# Editing a minibinder against a DUF2190 family protein

The target is a DUF2190 family protein from Paracoccaceae.

Target sequence: MERNTEWRNGQSVAVDLAAGAKTFLGTLVVLDAGYAKAGFADPAVVCVGIAKTTVDNTDGADGDVKVVAEKGTYKLDNATVGDAITRVDIGKPCFVLDATTVAKTDGGAARAQAGIVFAVDGNSVWVTI

Starting binder: SNFDYNFSPGQREIQRRFENLLQRMQREGASEESEEELREILLDASDRFPDDPEFPQQMGPILMQIIQLLEEWRASQ

Co-folded model of the target and the binder:
């Protein structure tokens, strides 16, 4: 019997959006001190997946609205030249550079882990978050 | 999830390798050998199916389970 129960009941999670934040459908979501933001380079945030909706809290307080983030394997933009993910990085962690981009290294303790590199497709990277 | 839909015979072979790895990790625990095997399977898939965007998406659920077990193992070291 195939179980369609999500891993840990938490494949998708609804998280409180930070004051002033906006998240776009299909982009990385991180938790910064318990509130969601679009992905950015910060070693203390936790990547929670890809936004399932575009949600705008630009004029709100912390937690006035929620965004649903979903874990999975997603195609993201690759960093440039010196930090670009290549074949040797397959199966290794990669790191949040911004809301659409992952990088090969943590930038000297400047970036949080996004997930594991599944495959590389030129300027794009399949990442399992 | 139904990993068998639209899979070629070679993709089914890769799927079975992921499944066998997961089952072994569930029975015996994760290890450095598990991590190395995961990378080997991923490299083989990348070499054989580089232009198939559907395959990475279809393998997501089993990969999440494997990665979770590896993360738990690393945390215990």
């Amino acid at each position: 019997m195939e179980r369609n129960t999500e891993w840990r009941n938490g494949q998708s999670v609804a998280v409180d959006l930070a004051a002033g934040a906006k998240t776009f459908l299909g982009t990385l979501v991180v938790l910064d001190a318990g509130y969601a933001k679009a992905g950015f380079a910060d070693p203390a945030v936790v990547c929670v997946g890809i936004a399932k909706t575009t949600v705008d809290n630009t004029d709100g307080a912390d937690g006035d609205v929620k965004v649903v983030a979903e874990k999975g394997t997603y195609k993201l933009d690759n960093a440039t030249v010196g930090d670009a993910i290549t074949r040797v990085d397959i199966g290794k962690p990669c790191f949040v550079l911004d809301a659409t981009t992952v990088a090969k290294t943590d930038g000297g303790a400047a970036r949080a882990q996004a997930g594991i590199v599944f495959a590389v497709d030129g300027n794009s990277v399949w990442v399992t978050i | 999830s139904n990993f068998d839909y639209n899979f070629s015979p070679g993709q089914r072979e890769i799927q079975r390798r992921f499944e066998n790895l997961l089952q072994r990790m569930q029975r015996e625990g994760a290890s450095e050998e598990s991590e190395e095997e995961l990378r080997e399977i991923l490299l083989d898939a990348s070499d054989r199916f580089p232009d198939d965007p559907e395959f990475p998406q279809q393998m997501g659920p089993i990969l999440m389970q494997i990665i979770q077990l590896l993360e738990e193992w690393r945390a215990s070291q």

All structures and binding effects here are model predictions, not experimental findings.

## Valine in place of Pro50

With valine in place of the binder's Pro50, predicted binding is better. Proline makes no consistent contact from this loop, whereas valine rests against target Asp121. The pose also shifts, bringing binder Ser46 onto target Ala119, so the benefit may extend beyond the loop. This candidate becomes the parent sequence.

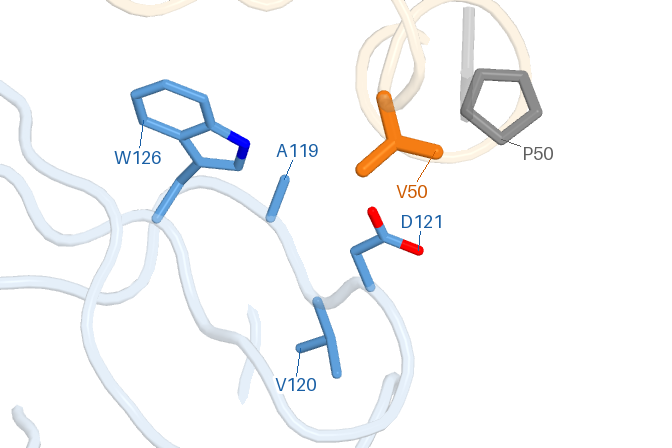
Valine in place of Pro50 near target Asp121, with the old side chain gray, the new one orange and target residues blue. The close-ups each come from a single predicted structure, whose polar contacts are dashed; the description keeps to bonds found in a majority of the models.

## Alanine in place of Pro56

With alanine in place of Pro56, the binder is predicted to hold on far more loosely than the parent sequence. Proline, in helix 3, sits against target Phe118 and Trp126. Alanine yields no reliable pose, perhaps because it covers too little of these aromatic rings.

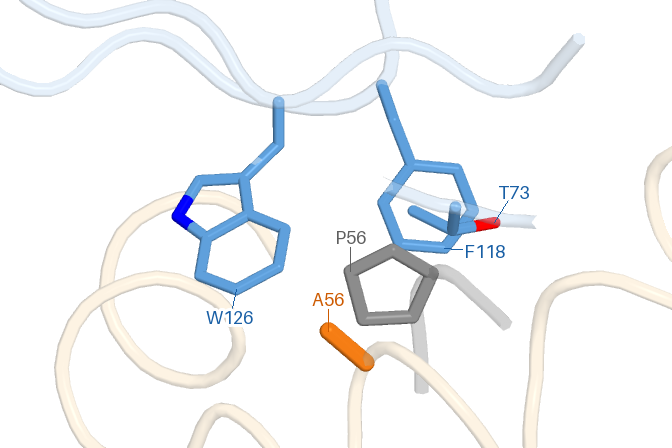
Alanine in place of Pro56, near target Phe118 and Trp126.

## Valine in place of Asp47

Computed binding with valine in place of Asp47 is far worse than the parent's. The helix 2 aspartate forms a salt bridge with target Arg87, which valine cannot replace, and no dependable complex emerges.

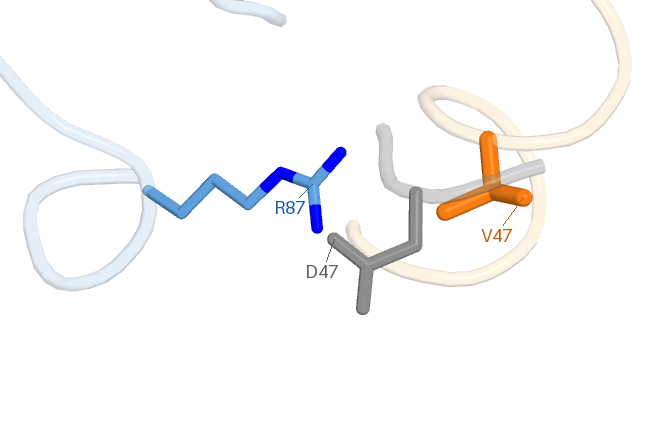
Valine in place of Asp47, near target Arg87.

## Methionine in place of Leu42

Methionine in place of Leu42 leaves predicted binding about the same. From helix 2, leucine touches target Phe118, and the flexible methionine also reaches Ile90 and Gly91. Binder Met64 and Ile67 lose contacts elsewhere, possibly offsetting that gain. Leucine stays.

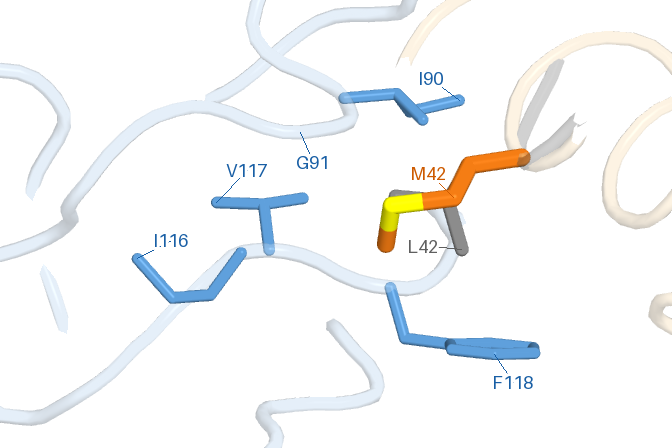
Methionine in place of Leu42, near target Ile90, Gly91 and Phe118.

## Tyrosine in place of Asp47

With tyrosine in place of Asp47, the modelled hold is looser than the parent's. Tyrosine only grazes target Arg87, so the salt bridge goes, along with binder Leu43's contact to that arginine. The contacts don't explain why this costs less than valine.

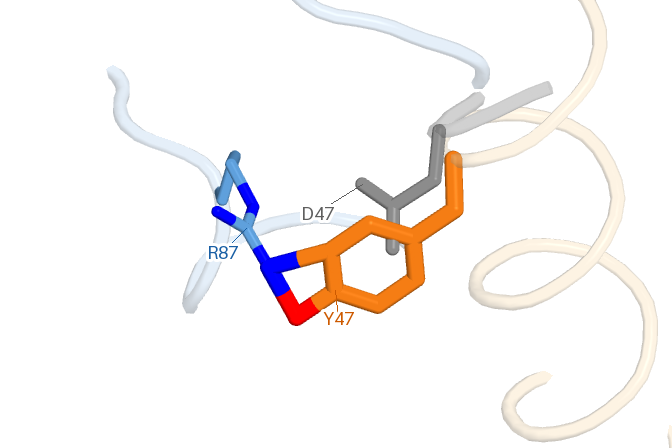
Tyrosine in place of Asp47, near target Arg87.

## Methionine in place of Arg39, alanine in place of Leu42

Predicted binding with methionine in place of Arg39 and alanine in place of Leu42 falls far below the parent's, with no trustworthy pose. Arg39, in helix 2, hydrogen-bonds to the target backbone at Val88 and Ile90. Methionine's side chain cannot do that, and alanine offers target Phe118 less surface than leucine. Either loss could be responsible.

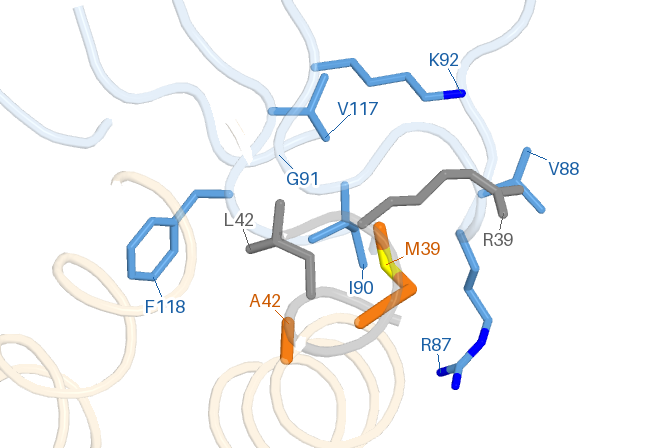
Methionine in place of Arg39 and alanine in place of Leu42, near target Val88, Ile90 and Phe118.

## Arginine in place of Asp47, asparagine in place of Glu71

With arginine in place of Asp47 and asparagine in place of Glu71, computed binding is far worse, and the binder finds no convincing placement. Glu71, in helix 3, merely brushes target Gln113. A positive charge facing target Arg87 is the likelier cause, though the edits aren't separated.

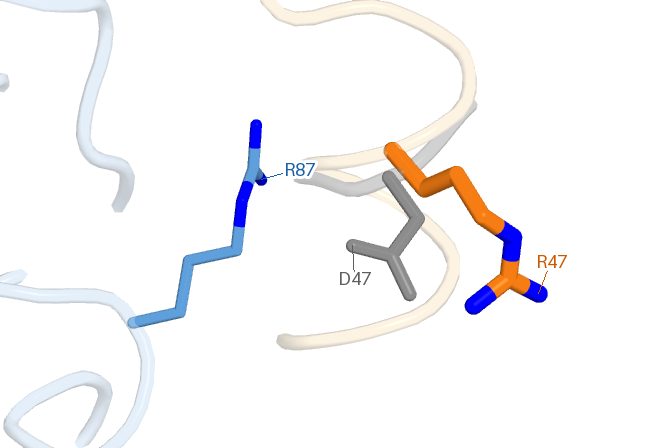
Arginine in place of Asp47, near target Arg87.

## Serine in place of Pro56

With serine in place of Pro56, the binder is expected to hold on more loosely than the parent. Serine keeps target Phe118 and makes a backbone hydrogen bond with target Thr73, but both it and binder Gln57 lose target Trp126. As with alanine, a small side chain seems a poor match for the aromatic patch.

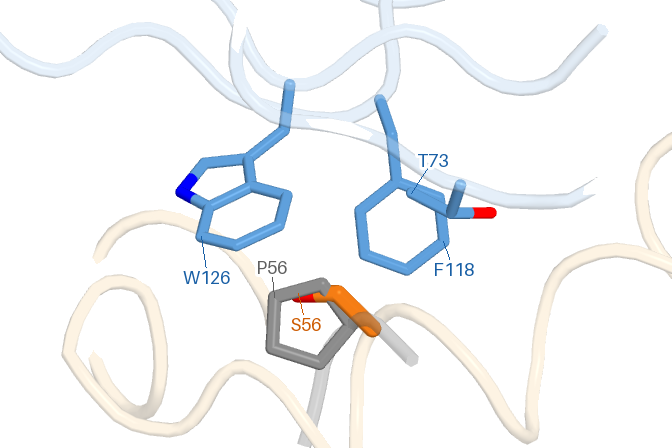
Serine in place of Pro56, near target Thr73, Phe118 and Trp126.

## Glutamine in place of Asp47

Modelled binding with glutamine in place of Asp47 is far worse than the parent's, and the pose is uncertain. Glutamine is polar but neutral, which suggests that target Arg87 needs a negative partner.

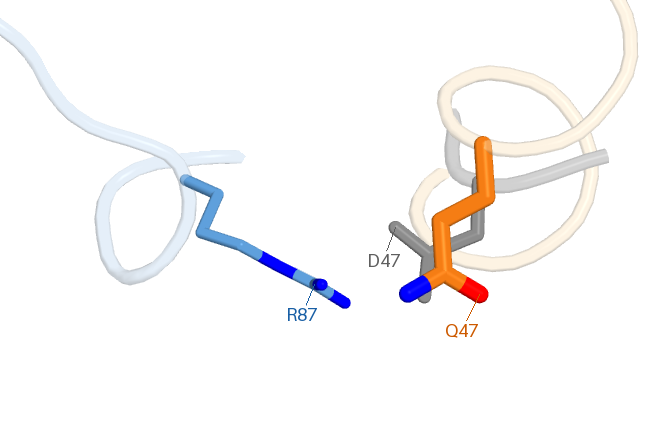
Glutamine in place of Asp47, near target Arg87.

## Glycine in place of Asn6, asparagine in place of Ser46

With glycine in place of Asn6 and asparagine in place of Ser46, predicted binding improves. Loop position 6 has no lasting target contact either way. In helix 2, asparagine keeps serine's contact with target Ala119, reaches Ile90 and hydrogen-bonds to the Val120 backbone. That makes it the more plausible contributor, although it isn't tested alone. Both edits are carried forward.

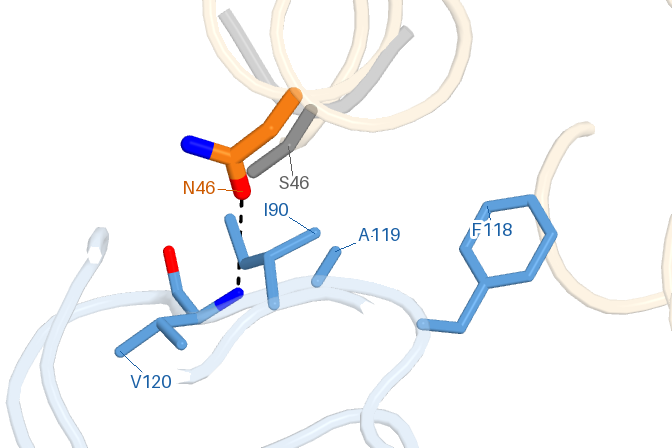
Asparagine in place of Ser46, near target Ile90, Ala119 and Val120.

## Phenylalanine in place of Leu42, isoleucine in place of Val50

With phenylalanine in place of Leu42 and isoleucine in place of Val50, the predicted grip is far looser than the parent's, with no settled pose. Leu42 lies against target Ile90 and Phe118, and Val50 against target Asp121. Both replacements are larger, so either could crowd its site.

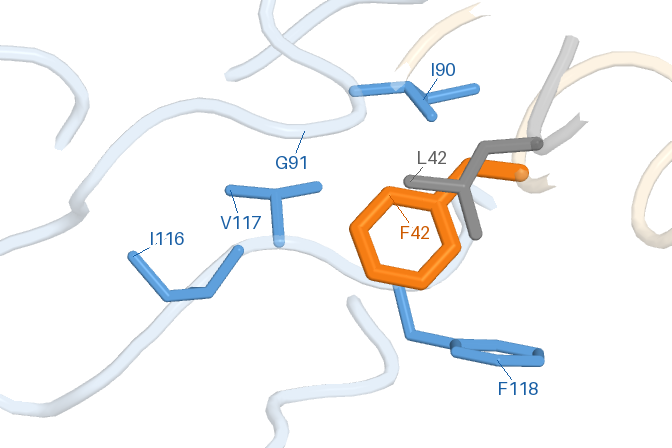
Phenylalanine in place of Leu42, near target Ile90 and Phe118.

## Glutamine in place of Leu43, alanine in place of Asp47

Computed binding with glutamine in place of Leu43 and alanine in place of Asp47 is far below the parent's, and no credible complex forms. Leu43, in helix 2, gives target Arg87 and Ile90 a nonpolar surface. Glutamine may suit them less, but losing the Asp47 salt bridge could account for the result alone.

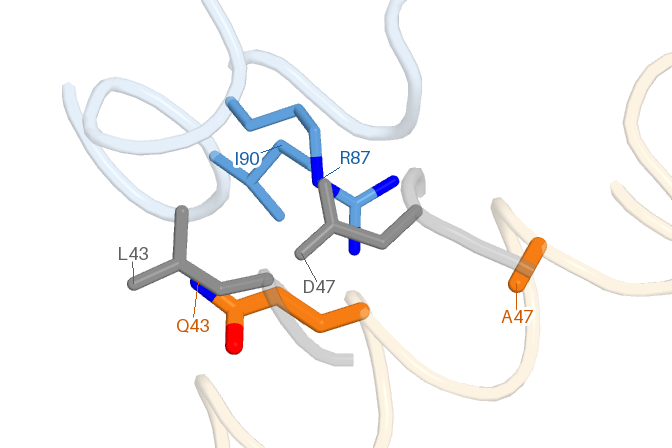
Glutamine in place of Leu43 and alanine in place of Asp47, near target Arg87 and Ile90.

## Serine in place of Gly60

Serine in place of Gly60 makes predicted binding better. Glycine, in helix 3, hardly reaches the target. Serine nestles against target Thr73 and hydrogen-bonds to its backbone and side chain, so a small hydroxyl-bearing residue appears to fit well. Binder Leu63 and Met64 leave target Thr128 as binder Ile67 regains it. Serine joins the parent sequence.

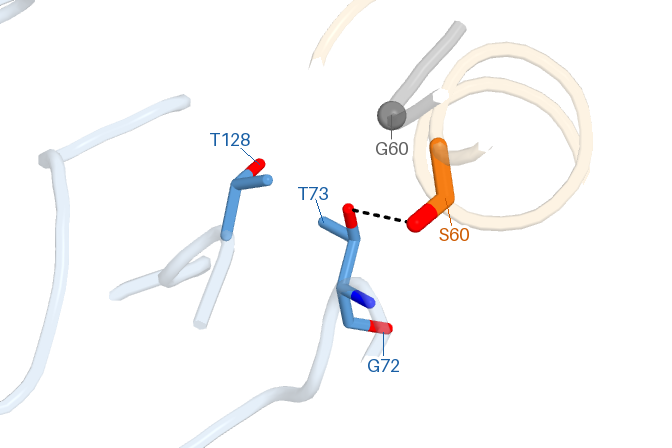
Serine in place of Gly60, near target Thr73 and Thr128.

## Aspartate in place of Pro53, methionine in place of Pro56

With aspartate in place of Pro53 and methionine in place of Pro56, the binder is predicted to hold on more tightly than the parent. In helix 3, aspartate keeps proline's contact with target Trp126 and adds a salt bridge to target Lys75. Methionine, unlike serine, retains both Phe118 and Trp126 on the target. Binder Ala45 also gains target Phe118. The credit can't be divided, and both edits are kept.

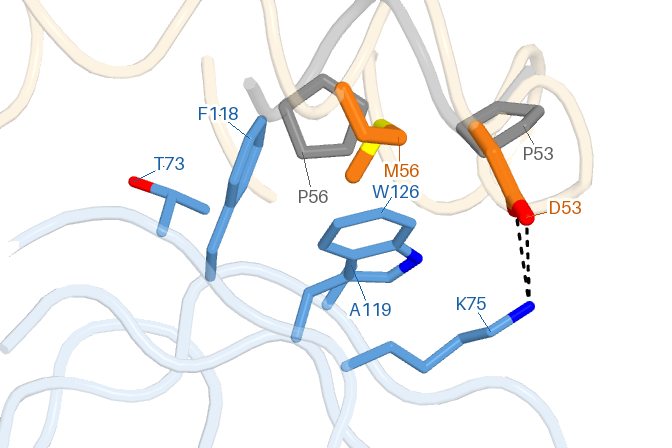
Aspartate in place of Pro53 and methionine in place of Pro56, near target Lys75, Phe118 and Trp126.

## Lysine in place of Leu43, proline in place of Asp53

Modelled binding with lysine in place of Leu43 and proline in place of Asp53 is far worse than the parent's. Lysine keeps target Ile90 but leaves Arg87, possibly through charge repulsion. Proline still touches target Trp126 but forfeits the Lys75 salt bridge. Binder Arg39 also loses its bond to the target's Ile90 backbone. Either edit could be to blame.

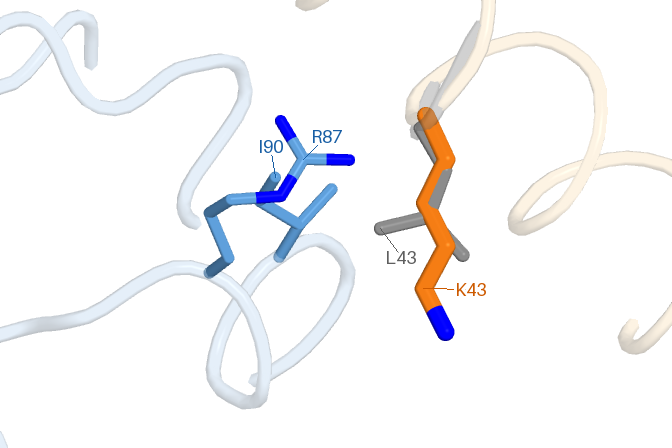
Lysine in place of Leu43, near target Arg87 and Ile90.

## Tyrosine in place of Arg39, valine in place of Asp53

With tyrosine in place of Arg39 and valine in place of Asp53, predicted binding is far worse. Tyrosine skims target Ile90 without arginine's backbone hydrogen bonds, and valine keeps target Trp126 but cannot pair with Lys75. Both polar anchors go together, so their individual costs are unclear.

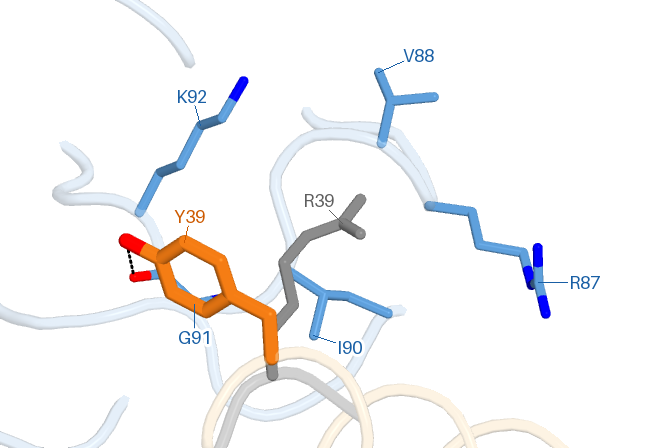
Tyrosine in place of Arg39, near target Val88 and Ile90.

## Methionine in place of Asp53

With methionine in place of Asp53, the computed hold is far looser than the parent's. Methionine touches target Trp126, but the bridge to target Lys75 disappears and binder Met56 slips off the tryptophan. This lone edit suggests that aspartate's charge matters in this parent, consistent with the proline and valine candidates.

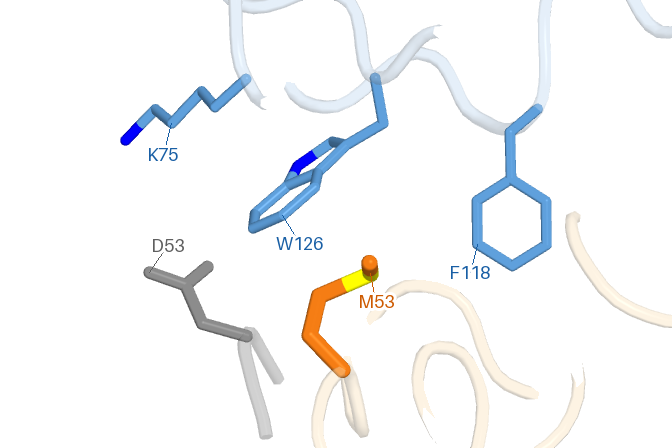
Methionine in place of Asp53, near target Lys75 and Trp126.

## What this target wants

The best design carries Gly6, Asn46, Val50, Asp53, Met56 and Ser60. It is predicted to bind far better than the starting binder, with a confidently modelled interface.

Final sequence: SNFDYGFSPGQREIQRRFENLLQRMQREGASEESEEELREILLDANDRFVDDDEFMQQMSPILMQIIQLLEEWRASQ

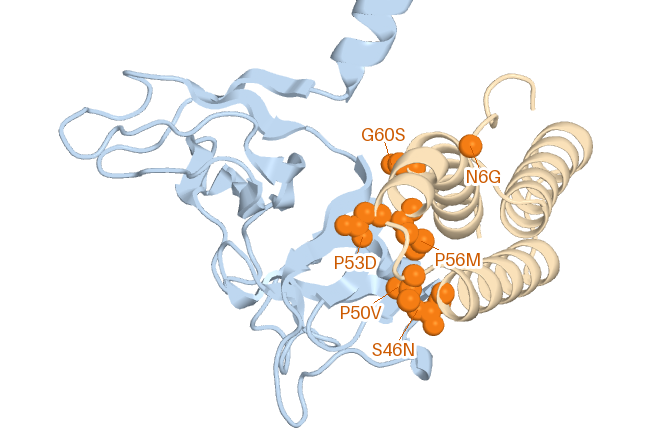
The final complex, with the target pale blue, the binder pale orange and side chains that differ from the start as orange spheres.

The predictions favor a nonpolar center on binder helices 2 and 3. Leu42, Met56, Met59 and Leu63 cover target Phe118, with Met56 also on Trp126, while Leu43 meets target Ile90 and Ile67 meets target Ile116. Position 42 accepts leucine or methionine, and valine suits loop position 50.

Around that center, they favor aspartates at binder positions 47 and 53, facing target Arg87 and Lys75, and serine at 60 for target Thr73. Binder Arg39 and Asn46 hydrogen-bond to the target backbone, though neither is tested alone.

The predictions argue against removing either negative charge or shrinking position 56 to alanine or serine. Replacing Arg39, putting a polar residue at 43, or using alanine or phenylalanine at 42 also looks risky, but that evidence comes only from paired edits.